The target is GD13993, from the melanogaster subgroup.

Target sequence: MPTFEEIVEKAKNFKNLPSKEEFLEFYGYYKQATVGDCNIEEPEDEEKKARYNAWKSKAGLTAEDAKAYYIEVYKKYAPQYE

Starting minibinder, 74 residues: GESEEEIKERLRKEIKALLEKVEKVASDKDRKVLKAMKKEVDFIKEYEDATVIQLKNLKKEFQKELEIIKARNQ

All structures and binding effects are computed rather than measured, and may be mistaken.

## Variant 1: Q54E

Q54E weakens the modelled interaction. In the starting design, Q54 on binder helix 3 hydrogen-bonds to the backbone of target F14 and N16 and rests against K15, N16 and L17. The variant has no reliable bound position. Glutamate is similar in size but lacks the amide hydrogens that can bond to backbone carbonyls, a likely cause. The starting design remains the parent.

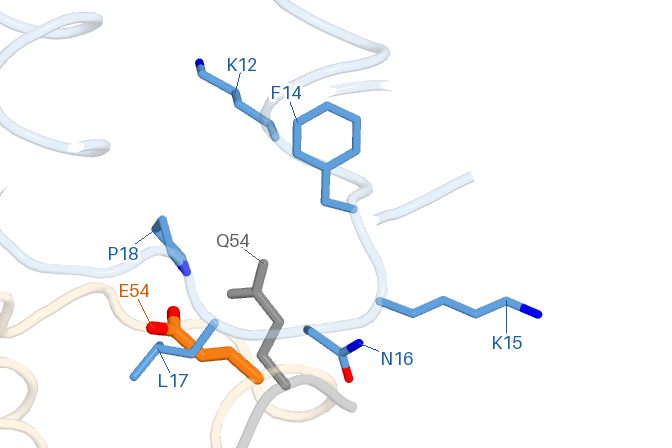
Q54E overlaid on the parent's pose, with the old side chain in gray, the new one in orange, and target K12 and F14 through P18 in blue. The close-ups each come from a single predicted structure, whose polar contacts are dashed; the text goes by what most predictions agree on, which may be fewer bonds.

## Variant 2: I53Q

I53Q leaves the modelled interaction about the same and is not kept. The helix 3 isoleucine lies against target K15, which glutamine only grazes. Binder L58 gains contact with target L17 as F43 and I44 lose it, and binder Q54 no longer leans on target K15. These shifts appear to be minor or to cancel out.

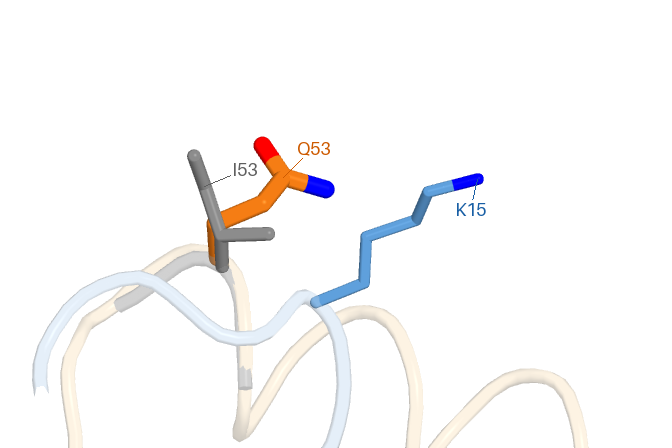
I53Q beside target K15.

## Variant 3: I44R

I44R underperforms in silico. The parent's I44, on helix 2, makes a hydrophobic contact with target L17, whereas the variant cannot be placed with confidence. A long, charged arginine is probably a poor neighbor for that leucine. I44 stays.

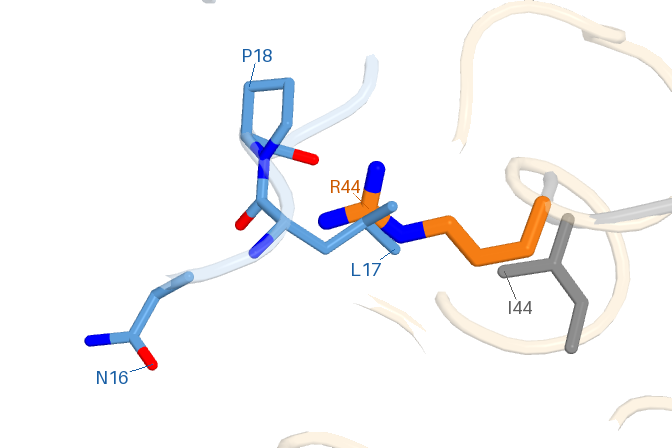
I44R superimposed on the parent's pose, with target N16, L17 and P18.

## Variant 4: E40D+A50L

The calculation disfavors E40D+A50L, and both mutations are dropped. Binder E40 on helix 2 and A50 in the following loop each make only glancing contact with target L17. The variant's pose is uncertain, and these sparse contacts do not reveal whether the shorter acid or the bulkier loop residue is responsible.

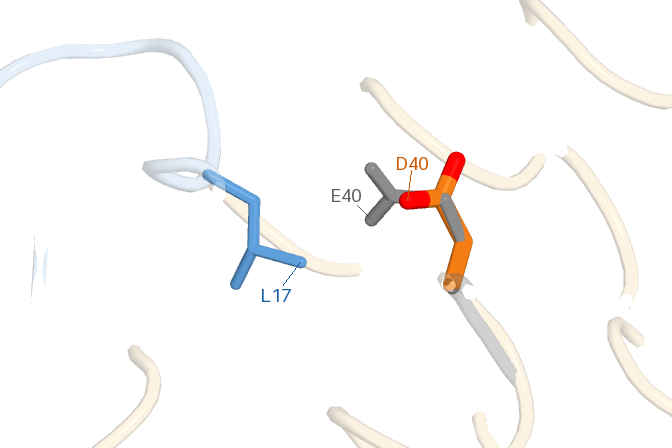
E40D near target L17, overlaid on the parent's pose.

## Variant 5: K39E+E46Y+A50I+V52I

With K39E+E46Y+A50I+V52I, the modelled interaction gets weaker. On helix 2 of the parent, K39 forms a salt bridge with target E21, while E46 sits near the target acids D45 and E47 and hydrogen-bonds through its backbone to R51. Binder A50 grazes target L17, and binder V52 has no lasting contact.

No dependable pose emerges. Reversing the charge opposite target E21 could contribute, but the four effects cannot be separated. The parent is retained.

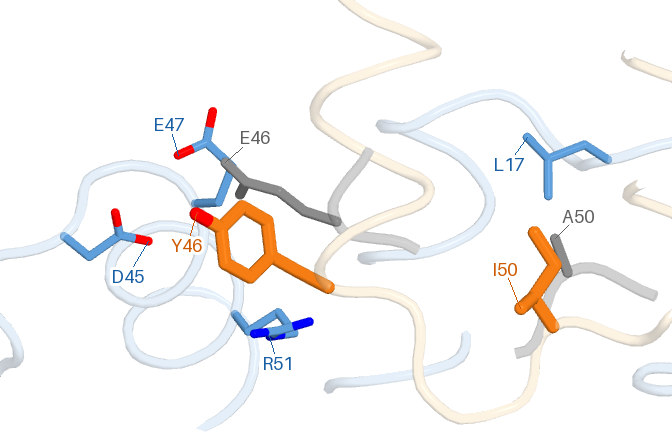
E46Y and A50I with target L17, D45, E47 and R51.

## Variant 6: E40Y

With E40Y, the modelled interaction gets stronger. Where glutamate scarcely reaches target L17, tyrosine lies against both L17 and S19. Its broad ring plausibly covers this partly hydrophobic loop better than a charged carboxylate can.

The gain comes despite lost contacts between binder I44 and target L17, binder Y47 and target P18, and binder Q54 and the target N16 backbone. This variant becomes the parent.

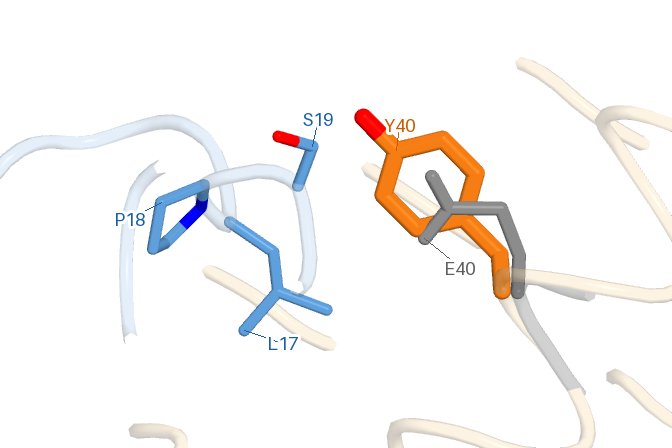
E40Y with target L17, P18 and S19.

## Variant 7: K39D+F43L

K39D+F43L outperforms the parent in silico, and both helix 2 mutations are carried forward. Position 39 trades its salt bridge with target E21 for contact with K20, whose positive charge may suit aspartate. Binder F43 touches target L17, S19, K20 and F23, while the smaller leucine keeps only F23.

Binder Y40 and Q54 gain hydrogen bonds to the target backbone at L17 and K12, respectively, and binder E46 loses a salt bridge with target K20. Less bulk may let the neighboring residues settle closer, although neither mutation is tested alone.

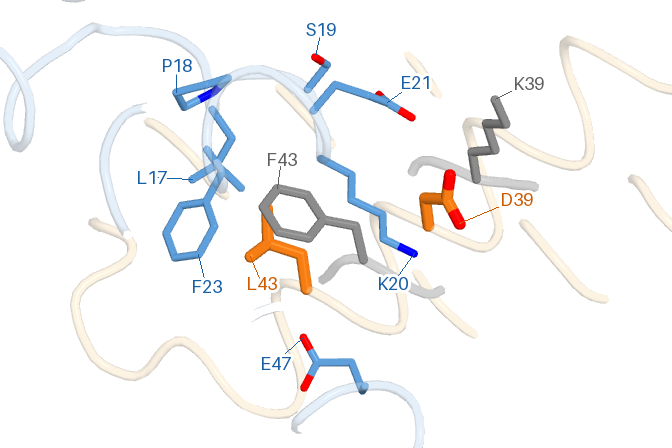
K39D and F43L with target L17 through E21, F23 and E47.

## Variant 8: Y47N+A50L+Q54E+L55F

Y47N+A50L+Q54E+L55F is strongly disfavored by the calculation and is discarded. It removes the binder's loop tyrosine, which rests on target L17 and F23, and the amide that bonds to the backbone of target K12 and F14. Binder A50 and L55 have little or no target contact in the parent. The changes at 47 and 54 are thus the likeliest causes, but there is no reliable pose to inspect.

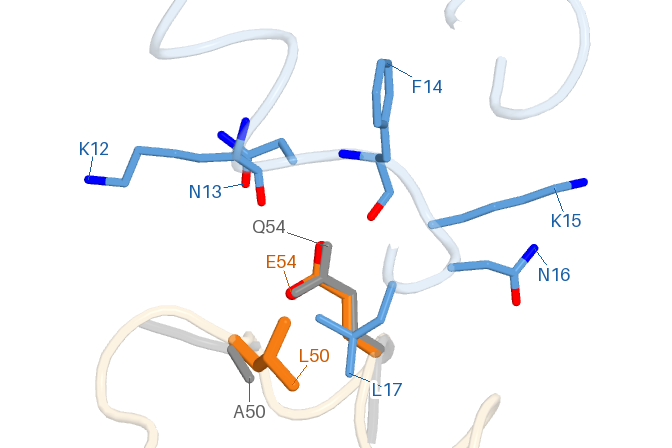
Q54E and A50L laid onto the parent's pose, with target K12 through L17.

## Variant 9: Y47T

Y47T makes the modelled interaction much weaker. Threonine keeps a hydroxyl group but is probably too short to span target L17 and F23 as the tyrosine ring does, and the binder loses its well-defined placement. This single mutation marks Y47 as a probable hydrophobic anchor, and the parent keeps it.

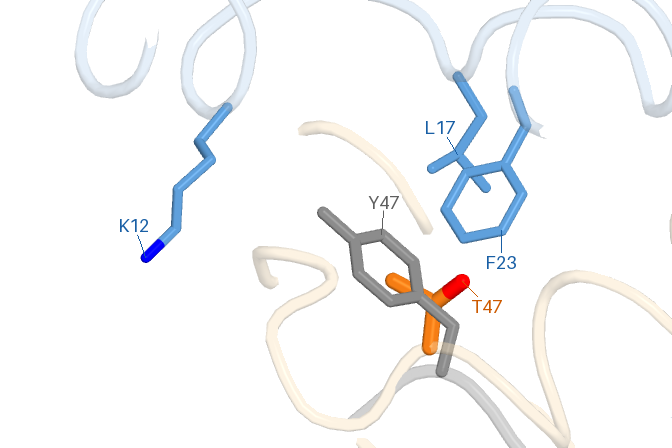
Y47T overlaid on the parent's pose, with target K12, L17 and F23.

## Variant 10: D39V+Y47Q+Q54N+N57A

In silico, D39V+Y47Q+Q54N+N57A underperforms by a wide margin and is not adopted. In the parent, D39 touches target K20 and Y47 covers target L17 and F23, while binder Q54 and N57 bond to the target backbone at K12, F14 and K15. The variant removes the ring, shortens one amide side chain and deletes the other. Its placement is uncertain, and any of the four mutations could contribute.

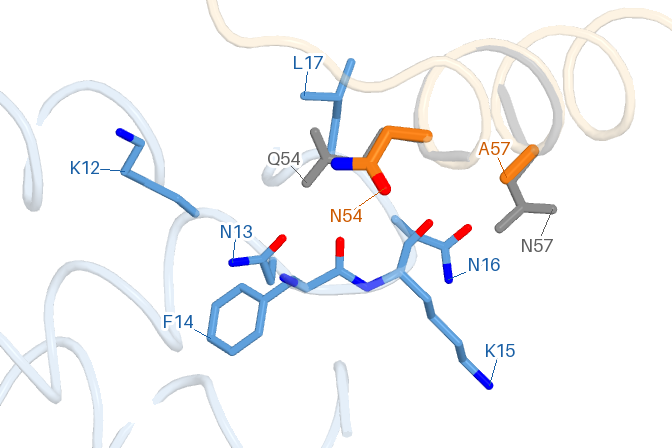
Q54N and N57A superimposed on the parent's pose, with target K12 through L17.

## Variant 11: Y40M

Y40M is disfavored by the calculation. Methionine still contacts target L17, but loses the tyrosine's hydrogen bond to the L17 backbone and its contacts with P18 and S19. Hydrophobicity alone seems unable to replace a flat ring bearing a hydroxyl group, so Y40 stays.

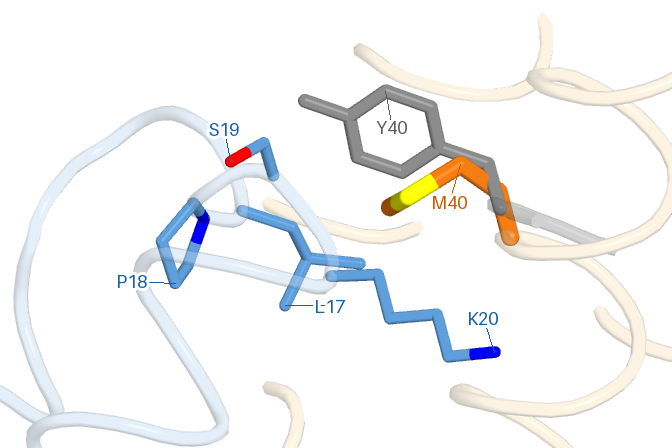
Y40M with target L17, P18, S19 and K20.

## Variant 12: I53L+L58M

I53L+L58M performs about as well as the parent in silico. Either side chain at 53 only brushes target K15, while methionine at 58 makes fuller contact with target L17 than leucine does. That added contact brings no evident net benefit, and neither helix 3 mutation is kept.

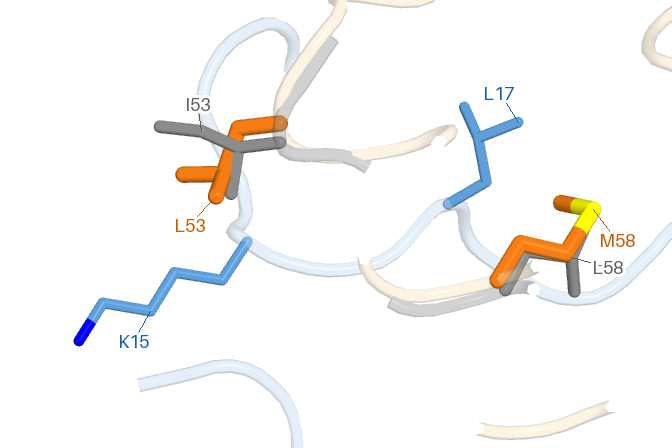
I53L and L58M with target K15 and L17.

## Variant 13: Q54E

On the current parent, Q54E makes the modelled interaction far weaker. Here the glutamine bonds to the backbone of target K12 and F14 and lies against N16 and L17. As in variant 1, glutamate yields no trustworthy pose, which supports the inference that this loop calls for a neutral hydrogen-bond donor. Q54 is retained.

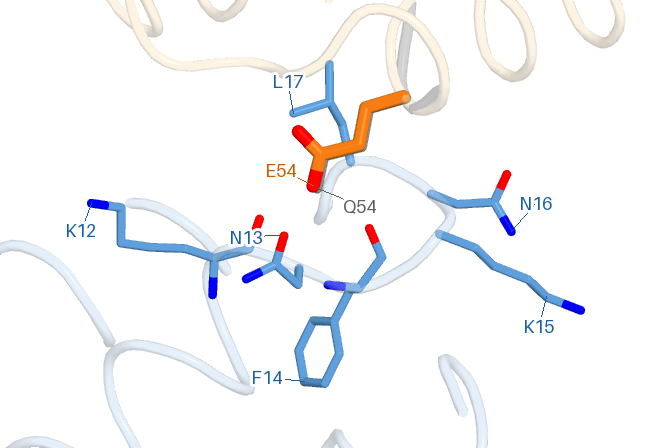
Q54E laid onto the parent's pose, with target K12 through L17.

## Variant 14: E46N

E46N is favored by the calculation and joins the parent. At the end of helix 2, glutamate touches target R51 but sits close to the like-charged E47. Asparagine hydrogen-bonds to target D45 and E47, contacts K48 and bonds through its backbone to R51. The neutral amide appears to turn repulsion into attraction.

Binder K45 also gains a salt bridge with target D45, although binder K35 now approaches the similarly charged target K20.

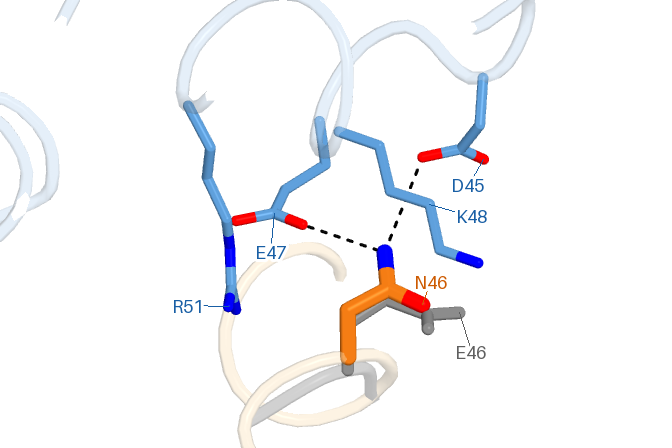
E46N with target D45, E47, K48 and R51.

## Variant 15: L19Y+I53E+K64R+A71K

L19Y+I53E+K64R+A71K strengthens the modelled interaction, and all four mutations are carried forward. Binder position 19 on helix 1 and positions 64 and 71 on helix 3 make no persistent target contact before or after. Position 53 lies against target K15 in both designs. Glutamate may complement that lysine's charge, but no salt bridge appears, and the contacts leave the gain unexplained.

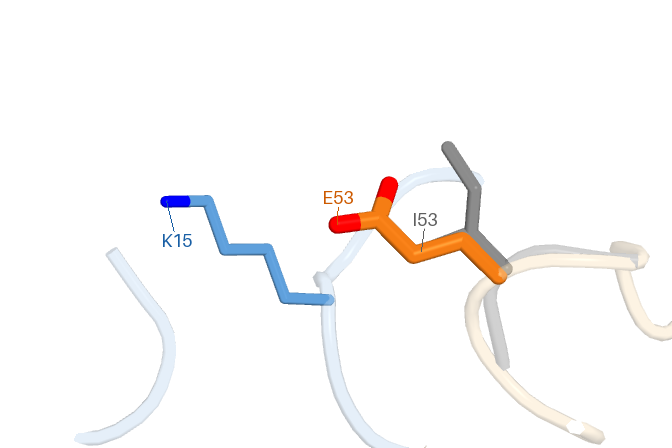
I53E beside target K15.

## Variant 16: D39A+N46R+Y47L+D49S

The calculation heavily disfavors D39A+N46R+Y47L+D49S, so the parent stands. All four replaced residues engage the target: D39 meets target K20, N46 bonds to target D45 and E47, Y47 covers target L17 and F23, and the loop residue D49 forms a salt bridge with target K12. No clear bound arrangement remains. The result agrees with the cost of losing Y47 in variant 9, without isolating it.

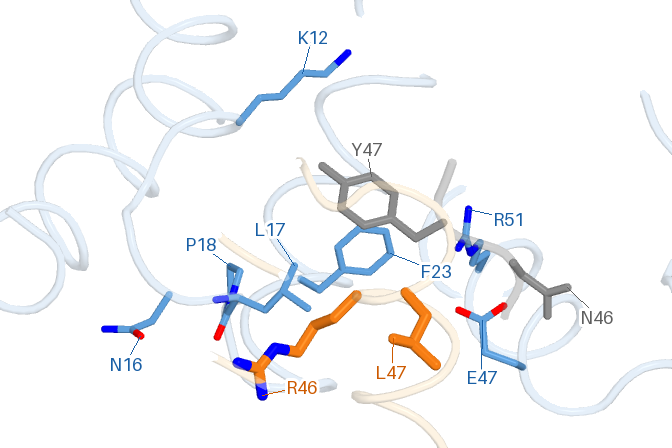
N46R and Y47L overlaid on the parent's pose, with target residues including L17, F23, E47 and R51.

## Variant 17: Y40V+E53N

Y40V+E53N greatly underperforms in silico and is set aside. Short, branched valine cannot supply a side-chain hydrogen bond to the target L17 backbone and is unlikely to cover L17 through S19. Asparagine at 53 removes a negative charge beside target K15. With no reliable pose, the share of each mutation is unknown.

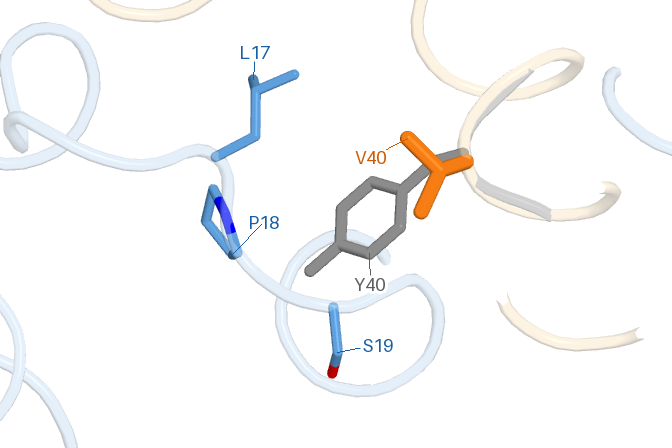
Y40V superimposed on the parent's pose, with target L17, P18 and S19.

## Variant 18: D39E+Y40E+D42E+V52I

The modelled interaction gets much weaker with D39E+Y40E+D42E+V52I, and none of the mutations is kept. Binder E40 loses the hydrogen bond to target L17 and only skims L17 through K20. Binder E42 still touches target E47 but brings its charge near D45. Position 39 keeps its contact with target K20, and position 52 still has no steady partner.

Binder N46 also loses its bond to target D45 and binder E53 its contact with target K15, while binder L58 gains contact with target L17. Ring loss and added repulsion are both plausible causes.

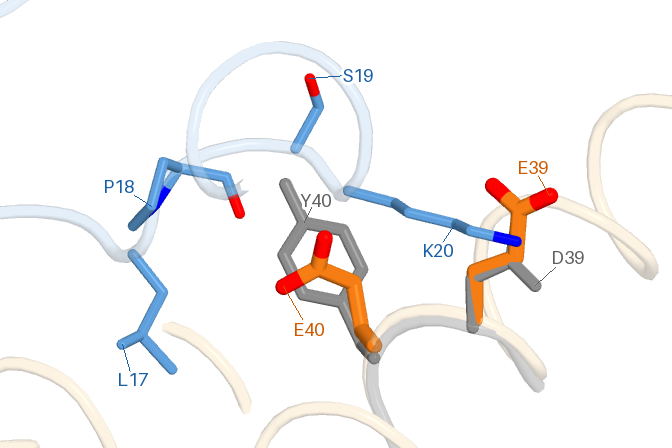
Y40E and D39E with target L17, P18, S19 and K20.

## Final design

The best design is variant 15, which carries L19Y+K39D+E40Y+F43L+E46N+I53E+K64R+A71K relative to the start. It far outperforms the starting design in silico, and its interface is predicted with confidence.

Final sequence: GESEEEIKERLRKEIKALYEKVEKVASDKDRKVLKAMKDYVDLIKNYEDATVEQLKNLKKEFQRELEIIKKRNQ

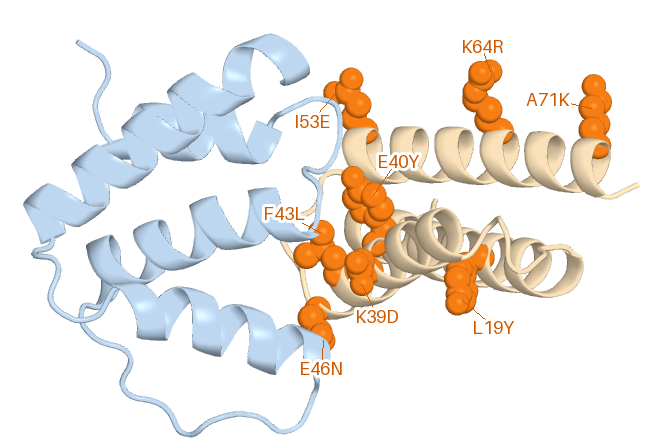
The final complex, with the target in pale blue, the binder in pale orange and the side chains that differ from the start as orange spheres.

## What the target wants from a binder

The predictions favor a binder that covers target L17 and F23 and hydrogen-bonds to the target backbone from K12 to L17. Tyrosines at binder positions 40 and 47 supply the cover, with Y40 also bonding to that backbone. Glutamine is preferred to glutamate at 54, and binder N57 adds a further backbone bond, though it is never tested alone.

Opposite target D45 and E47, the calculation favors a neutral amide at binder position 46, accompanied by a salt bridge from binder K45. Aspartate at 39 and leucine at 43 are favored as a pair, and position 53 tolerates varied side chains.

The predictions argue against replacing either interface tyrosine with a smaller, nonaromatic residue, placing glutamate at binder positions 40, 46 or 54, or putting arginine at position 44 beside target L17.